Substitutions in a nanobody modelled against a Bacillota xylan 1,4-beta-xylosidase

The starting design was a nanobody (VHH) modelled against a Bacillota xylan 1,4-beta-xylosidase, of which the sequence used may be a single domain. It sat across several target strands and loops and reached a helix near the C-terminus. All structures and binding effects described here came from computational prediction, and none was measured in a laboratory.

Target sequence: MKKKVGKTVYDTAEMTEVKRVAHGVYGDPAGYEEVLYVTESGKYFLYGIGGETSPYPAEKLVSLAKAKAAAWEKENA

Starting design: QLQLVESGGGLVQAGGSMRLSCAASSIIRYMTVGWHRQAPGKQRELVAKIYKEKTDYADSVKGRFTISRDNTKNTVYLQMNSLKVEDTAVYYCAAATNIMGEPYWGQGTQVTVSS

Folding the sequences together gives this model.
């Protein structure tokens, strides 16, 4: 997935997957997953995708501050 | 999209109790879910929120209101005890994930406390 932040375009295909968590059963309309990515420069992104009644009926990608990425990892350990 | 449906509002006498429910169309265990209220002519204010085992309350409701969650039903509750006339408002359920910039909102349920 690509996302423009300022003048820079980021692509999850060029990022490292740090952690992936699934919520619910795959294929369930209520189910979804979140994936934490990091770039080679140390920038964090959180990716979400899920079913029709989930919070992510279309995929989303947002940048995350380092402290928020660490908190997310701790909460999803 | 995530849908939130509030229920349980109505008319209650001061000093009474009422329980609100918020049913979600998705797994809410990993979301921050909150109750907000808006009285006529006032801004919407946070009343209570829950994330996993952590709860937080507005000072005006501490000791009277309890937020809880049933993950098997994807439902969040607000138990309101010792109700006061100033608790009269439309109560809204809101849920947010770590990715969403803005929370999802329900349509609201009216709570009216008569003296």

Residues are numbered sequentially along each chain, not by an antibody scheme. The binder's framework residues Gln1, Leu2 and Ser25 hydrogen-bonded to the target loop from Glu52 to Ser54. In CDR1, Ser26 bonded to the backbone of target Ala30, the Ile27 backbone bonded to target Tyr32, and Tyr30 lay against target His23. Tyr51 and Lys52 of CDR2 met the target helix at Glu75. In CDR3, Thr97 bonded to target Tyr56, Asn98 touched target Trp72, and Ile99 sat among target Leu46, Tyr47, Tyr56, Lys60 and Val62. Each step modified the current lead, initially this design, and was compared with it. All substitutions were in the binder.

Step 1 combined Ser26→Thr, Tyr30→Asn and Thr97→Asn, and computed binding went down sharply. The original residues had engaged target Ala30, His23, Pro55 and Tyr56. The variant could not be placed reliably, so the fate of those contacts was unknown.

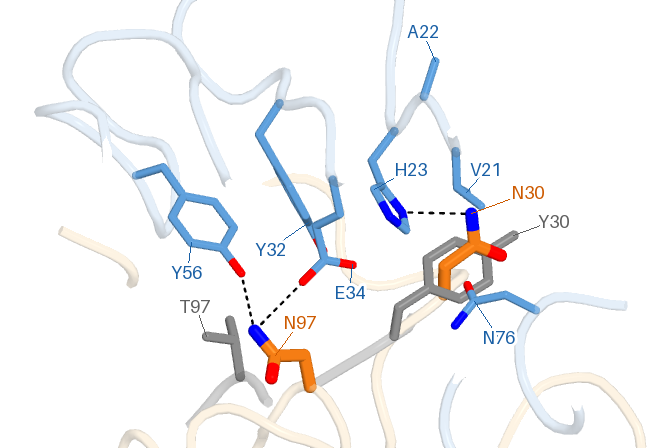
Thr97→Asn and Tyr30→Asn near target His23, Tyr32 and Tyr56, with old side chains in gray, new ones in orange and target residues in blue. The close-ups each come from a single predicted structure, whose polar contacts are dashed; only those that persist from model to model count as bonds in the text.

In step 2, Ser26→Gly, Tyr30→Phe and Thr97→Ala were predicted to weaken binding greatly. Each removed a hydroxyl, and those of Ser26 and Thr97 had bonded to target Ala30 and Tyr56. Losing these bonds was a plausible cause, though no dependable structure emerged to confirm it.

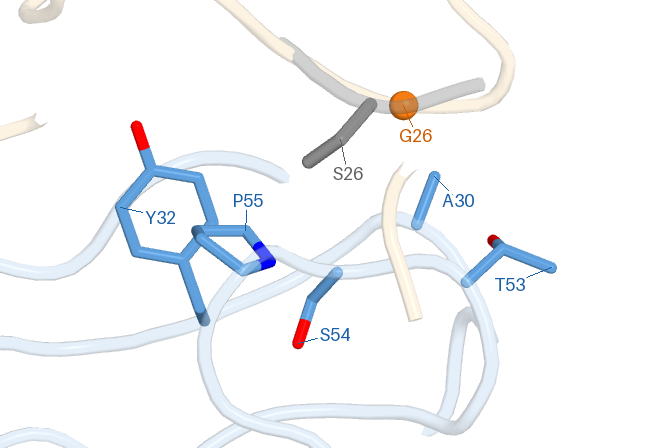
Ser26→Gly overlaid on the earlier pose, near target Ala30 and Tyr32.

Step 3 paired Ile27→Gln with Thr97→Tyr, and predicted affinity was far lower. The variant's position was uncertain. An aromatic ring may have been too large for the space threonine had occupied against target Pro55 and Tyr56.

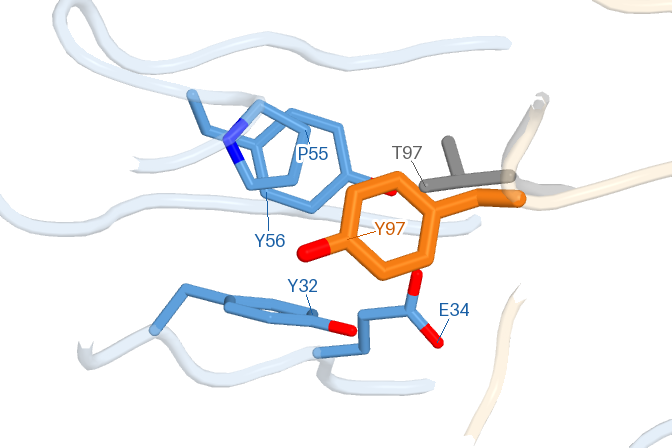
Thr97→Tyr overlaid on the earlier pose, near target Pro55 and Tyr56.

Ile27→Tyr, Tyr30→Asn and Asn98→Asp, in step 4, left computed binding about the same. Tyr27 kept the backbone bond to target Tyr32, spread over target His23, Gly24, Ala30 and Gly31, and hydrogen-bonded to target Asp28. Asn30 added bonds to target Glu34 and Asn76. However, Asp98 only grazed target Trp72, and binder Met31 lost contact with target Tyr32. Gains and losses may have cancelled, and the variant was not kept.

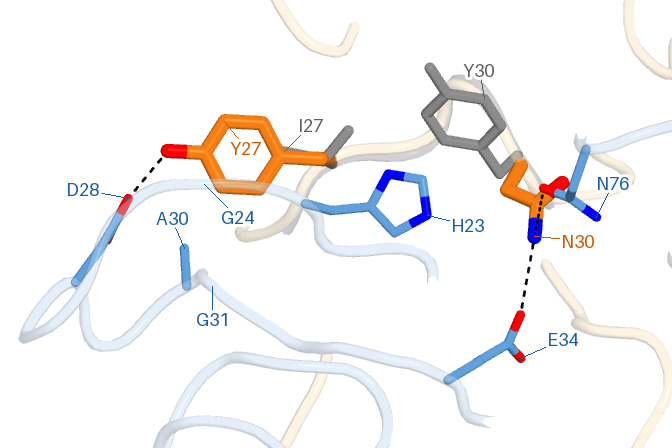
Ile27→Tyr and Tyr30→Asn with target His23, Asp28, Glu34 and Asn76.

With Thr97→His and Met100→Tyr in step 5, the modelled interaction got much weaker. Met100 had only brushed the target, whereas Thr97 had bonded to target Tyr56. Crowding at position 97 was again possible, but the complex was too uncertain to show it.

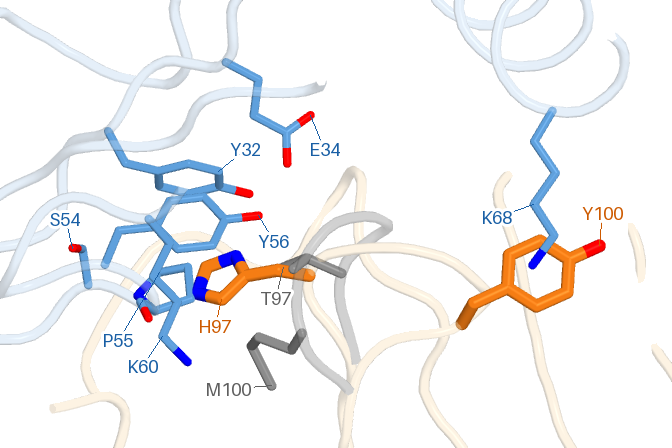
Met100→Tyr and Thr97→His overlaid on the earlier pose, near target Pro55, Tyr56 and Lys60.

Step 6 introduced Ser26→Thr and Ile27→Pro, and computed binding fell steeply. No reliable arrangement was found. Proline restricts the backbone and lacks an amide hydrogen, so it may have disrupted this segment's bonds to target Tyr32 and Ala30.

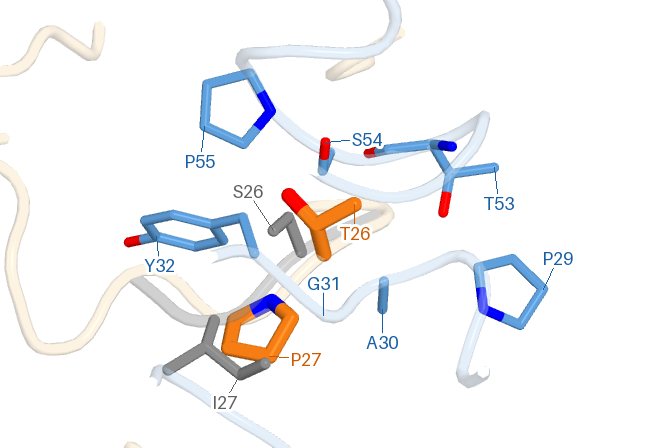
Ile27→Pro and Ser26→Thr overlaid on the earlier pose, near target Ala30 and Tyr32.

Step 7 introduced Tyr51→Arg and Asn98→Leu, and computed binding went up sharply. Arg51 replaced a neutral hydrogen bond to target Glu75 with a salt bridge. Leu98 kept the contact with target Trp72 and also reached target Leu46, a nonpolar surface likely to suit leucine better than an amide. Binder Ile27 gained contact with target Ala30. The substitutions' separate contributions were unknown, and both passed into the current lead.

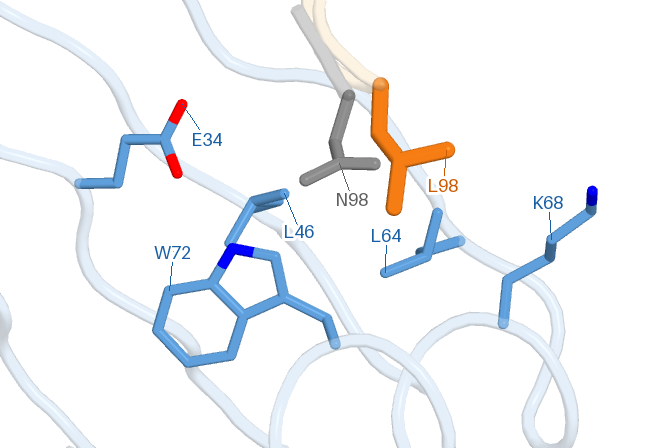
Asn98→Leu with target Leu46, Leu64 and Trp72.

In step 8, Ile27→Tyr, Tyr30→Thr and Lys52→His were predicted to strengthen binding. Isoleucine had touched target His23 and Ala30, while Tyr27 also covered target Gly24 and Gly31 and bonded to target Asp28. Glycines leave the backbone exposed, which probably suited a flat ring. Thr30 added a hydrogen bond to target His23, and His52 rested against target Glu75 without lysine's bond to its backbone. This variant became the current lead.

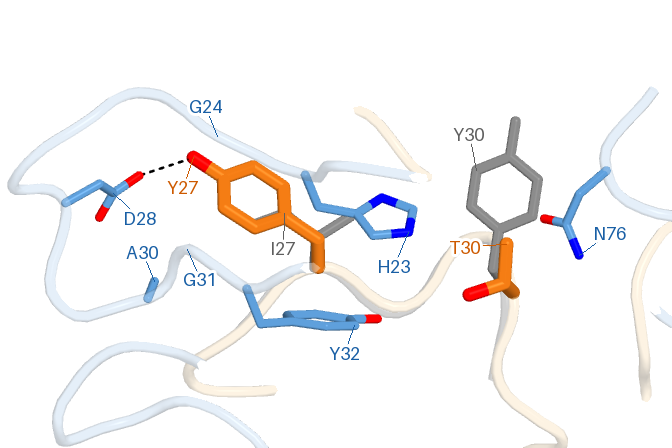
Ile27→Tyr and Tyr30→Thr with target His23, Gly24, Asp28 and Gly31.

Ser26→Leu, Tyr27→Met and Ile99→Met made the modelled interaction much weaker in step 9. The variant had no trustworthy placement. It lacked the hydroxyls that had bonded to target Ala30 and Asp28, and carried a more flexible side chain where Ile99 had met target Leu46 and Val62. Any of these changes could have contributed.

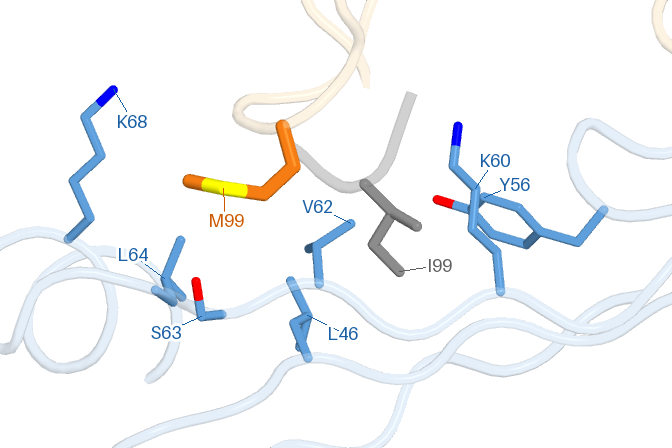
Ile99→Met overlaid on the earlier pose, near target Leu46, Tyr56 and Val62.

After Ser26→Lys and Ile99→Glu in step 10, predicted affinity was far lower. New contacts could not be assigned, but a carboxylate would probably be unfavorable in the largely nonpolar site of Ile99, which also bordered the acidic target Glu34.

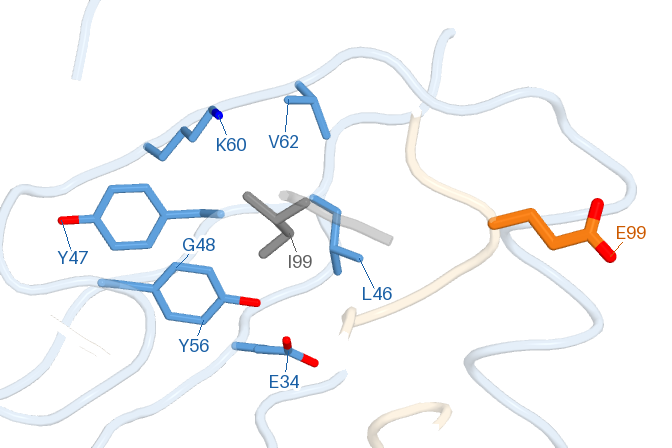
Ile99→Glu overlaid on the earlier pose, near target Glu34, Leu46 and Val62.

Step 11 combined Thr30→Tyr, His52→Lys and Tyr104→Lys, and predicted affinity was higher. The first two restored starting residues. Tyr30 gave up threonine's hydrogen bond but lay against target His23 and Asn76, and Lys52 again bonded to the backbone of target Glu75. Position 104 had no consistent target contact just before or after the change. Elsewhere, binder Leu2 gained contact with target Pro55 and the Met100 backbone bonded to target Lys60, while Thr97 lost its packing against target Tyr56. No single cause stood out, and all three substitutions were carried forward.

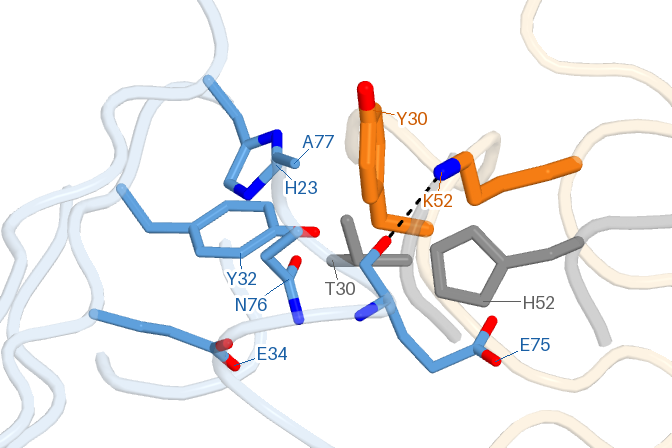
Thr30→Tyr and His52→Lys with target His23, Glu75 and Asn76.

In step 12, Ser26→Arg, Tyr27→Asn and Gly101→Asp sent computed binding far down. The binding geometry was unresolved. Gly101 had made no lasting target contact, so loss of the Ser26 hydrogen bond and the Tyr27 ring offered a more direct explanation, although an effect on CDR3 shape remained possible.

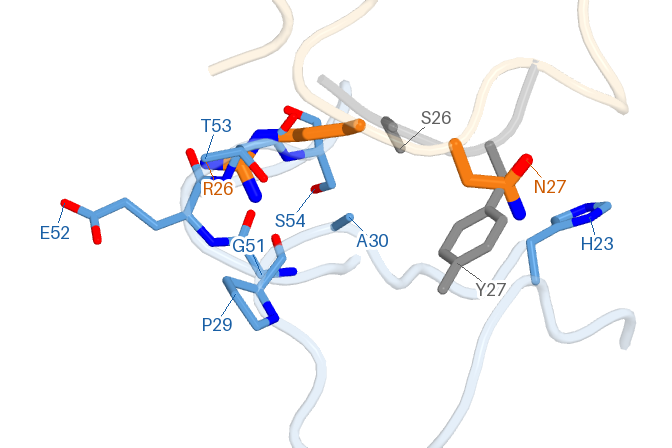
Tyr27→Asn and Ser26→Arg overlaid on the earlier pose, near target His23, Ala30 and Thr53.

Ser26→Leu, Tyr27→Ala and Met31→Asp, in step 13, were predicted to weaken binding severely. No convincing complex formed in the model. Alanine was unlikely to cover the surface beneath Tyr27, and aspartate put a charge where Met31 had rested on target Tyr32 and Pro55.

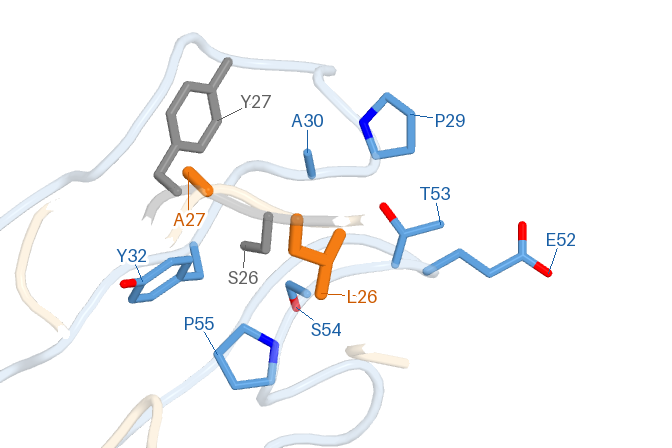
Tyr27→Ala and Ser26→Leu overlaid on the earlier pose, near target Ala30, Tyr32 and Thr53.

Step 14 paired Arg51→Gln with Leu98→Val, and predicted affinity was essentially unchanged. Gln51 made no steady contact in place of the salt bridge to target Glu75, and Val98 kept target Leu46 but lost Trp72. This suggested that neither lost contact was essential, and that nonpolar contact with Leu46 may have mattered in step 7. The current lead was retained.

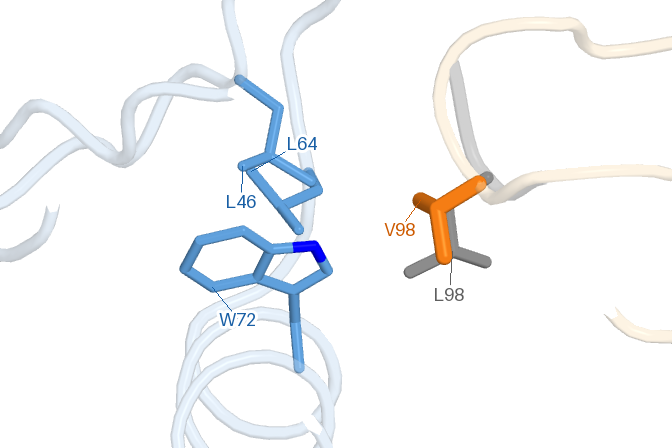
Leu98→Val with target Leu46, Leu64 and Trp72.

With Ser26→Tyr and Arg51→Lys in step 15, the modelled interaction got far weaker. Lys51 preserved the salt bridge. Tyr26 lay against target Ala30, Ser54 and Pro55 but lacked serine's hydrogen bond, and the bonds from binder Leu2 and Ser25 to target Ser54 and Thr53 also disappeared. The ring probably displaced the framework from this loop, a loss that extra packing by binder Thr97 and Leu98 did not offset.

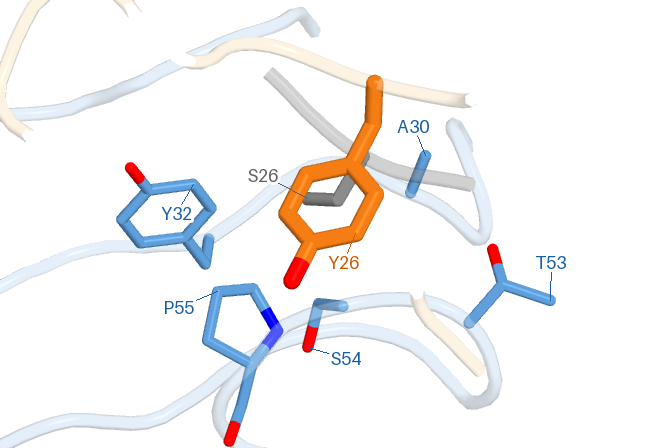
Ser26→Tyr with target Ala30, Thr53, Ser54 and Pro55.

Step 16 brought Tyr27→Gln, Arg51→Asn and Met100→Val, and computed binding dropped markedly. The replaced residues had engaged target Asp28, Glu75 and Pro55, among others, and the new contacts were indeterminate. Because step 14 had tolerated losing the salt bridge, positions 27 and 100 were the likelier causes.

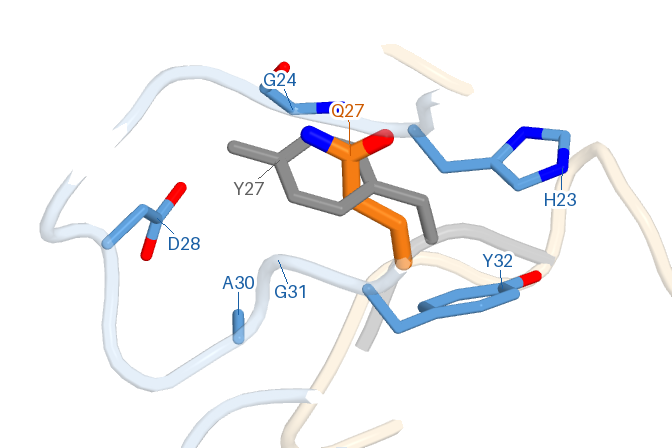
Tyr27→Gln overlaid on the earlier pose, near target His23, Asp28 and Tyr32.

Ser26→Arg, Tyr27→Asn and Thr32→Ser gave much lower predicted affinity in step 17. The variant could not be positioned with confidence. Binder Thr32 had no regular target contact, and the other two substitutions repeated step 12, which again pointed to the CDR1 contacts with target Ala30 and Asp28.

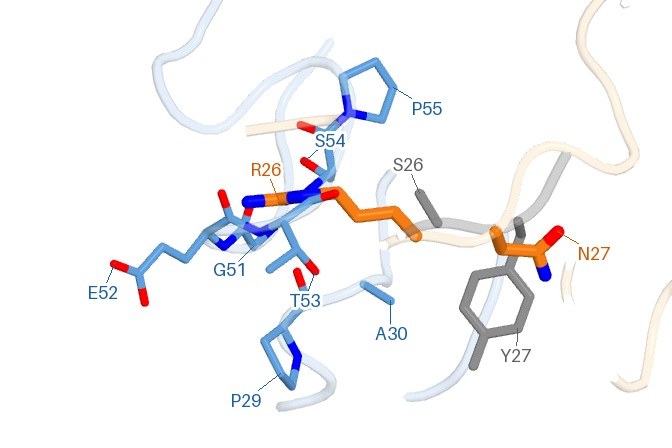
Tyr27→Asn and Ser26→Arg overlaid on the earlier pose, near target Pro29, Ala30 and Ser54.

In step 18, Arg51→Phe, Leu98→Ile and Ile99→Leu were predicted to weaken binding. Phe51 touched target Glu75 without a salt bridge, although binder Lys54 formed one instead. Ile98 and Leu99 met the same target residues as their predecessors, but the Met100 backbone lost its bond to target Lys60. Altered branching may have shifted CDR3, though the contacts explained the result only partly.

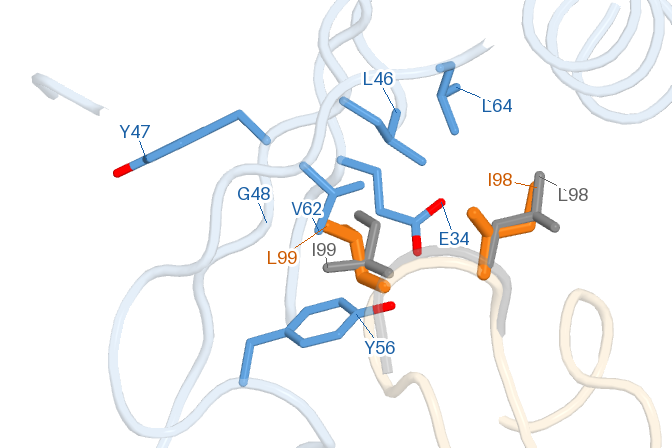
Ile99→Leu and Leu98→Ile with target Leu46, Tyr56 and Val62.

The best design overall was the variant from step 11. It differed from the start by Ile27→Tyr, Tyr51→Arg, Asn98→Leu and Tyr104→Lys, had far higher predicted affinity, and formed a confidently modelled interface.

Final design: QLQLVESGGGLVQAGGSMRLSCAASSYIRYMTVGWHRQAPGKQRELVAKIRKEKTDYADSVKGRFTISRDNTKNTVYLQMNSLKVEDTAVYYCAAATLIMGEPKWGQGTQVTVSS

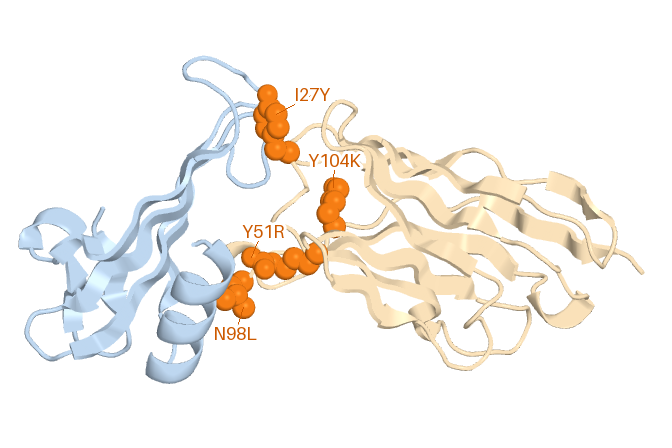
The final complex, with the target in pale blue, the binder in pale orange and side chains that differ from the start as orange spheres.

Because substitutions were always made in groups, preferences at single positions remained inferences. In CDR1, the predictions favored a small serine at 26, bonded to target Ala30 and leaving room for the framework to meet target Glu52 to Ser54. They also favored tyrosine at 27, covering the glycine-containing target loop and reaching Asp28. In CDR3, they favored threonine at 97 for its bond to target Tyr56, an aliphatic side chain at 98 against target Leu46, and isoleucine at 99 among target Leu46, Tyr56 and Val62, with binder Met31 and Met100 adding nonpolar contact at target Pro55. Binder positions 30, 51 and 52 were more permissive, with tyrosine, arginine and lysine in the best combination. The predictions argued against replacing Ser26 or Thr97, placing proline or a smaller polar residue at 27, and introducing acidic side chains at the nonpolar contacts of positions 31 and 99.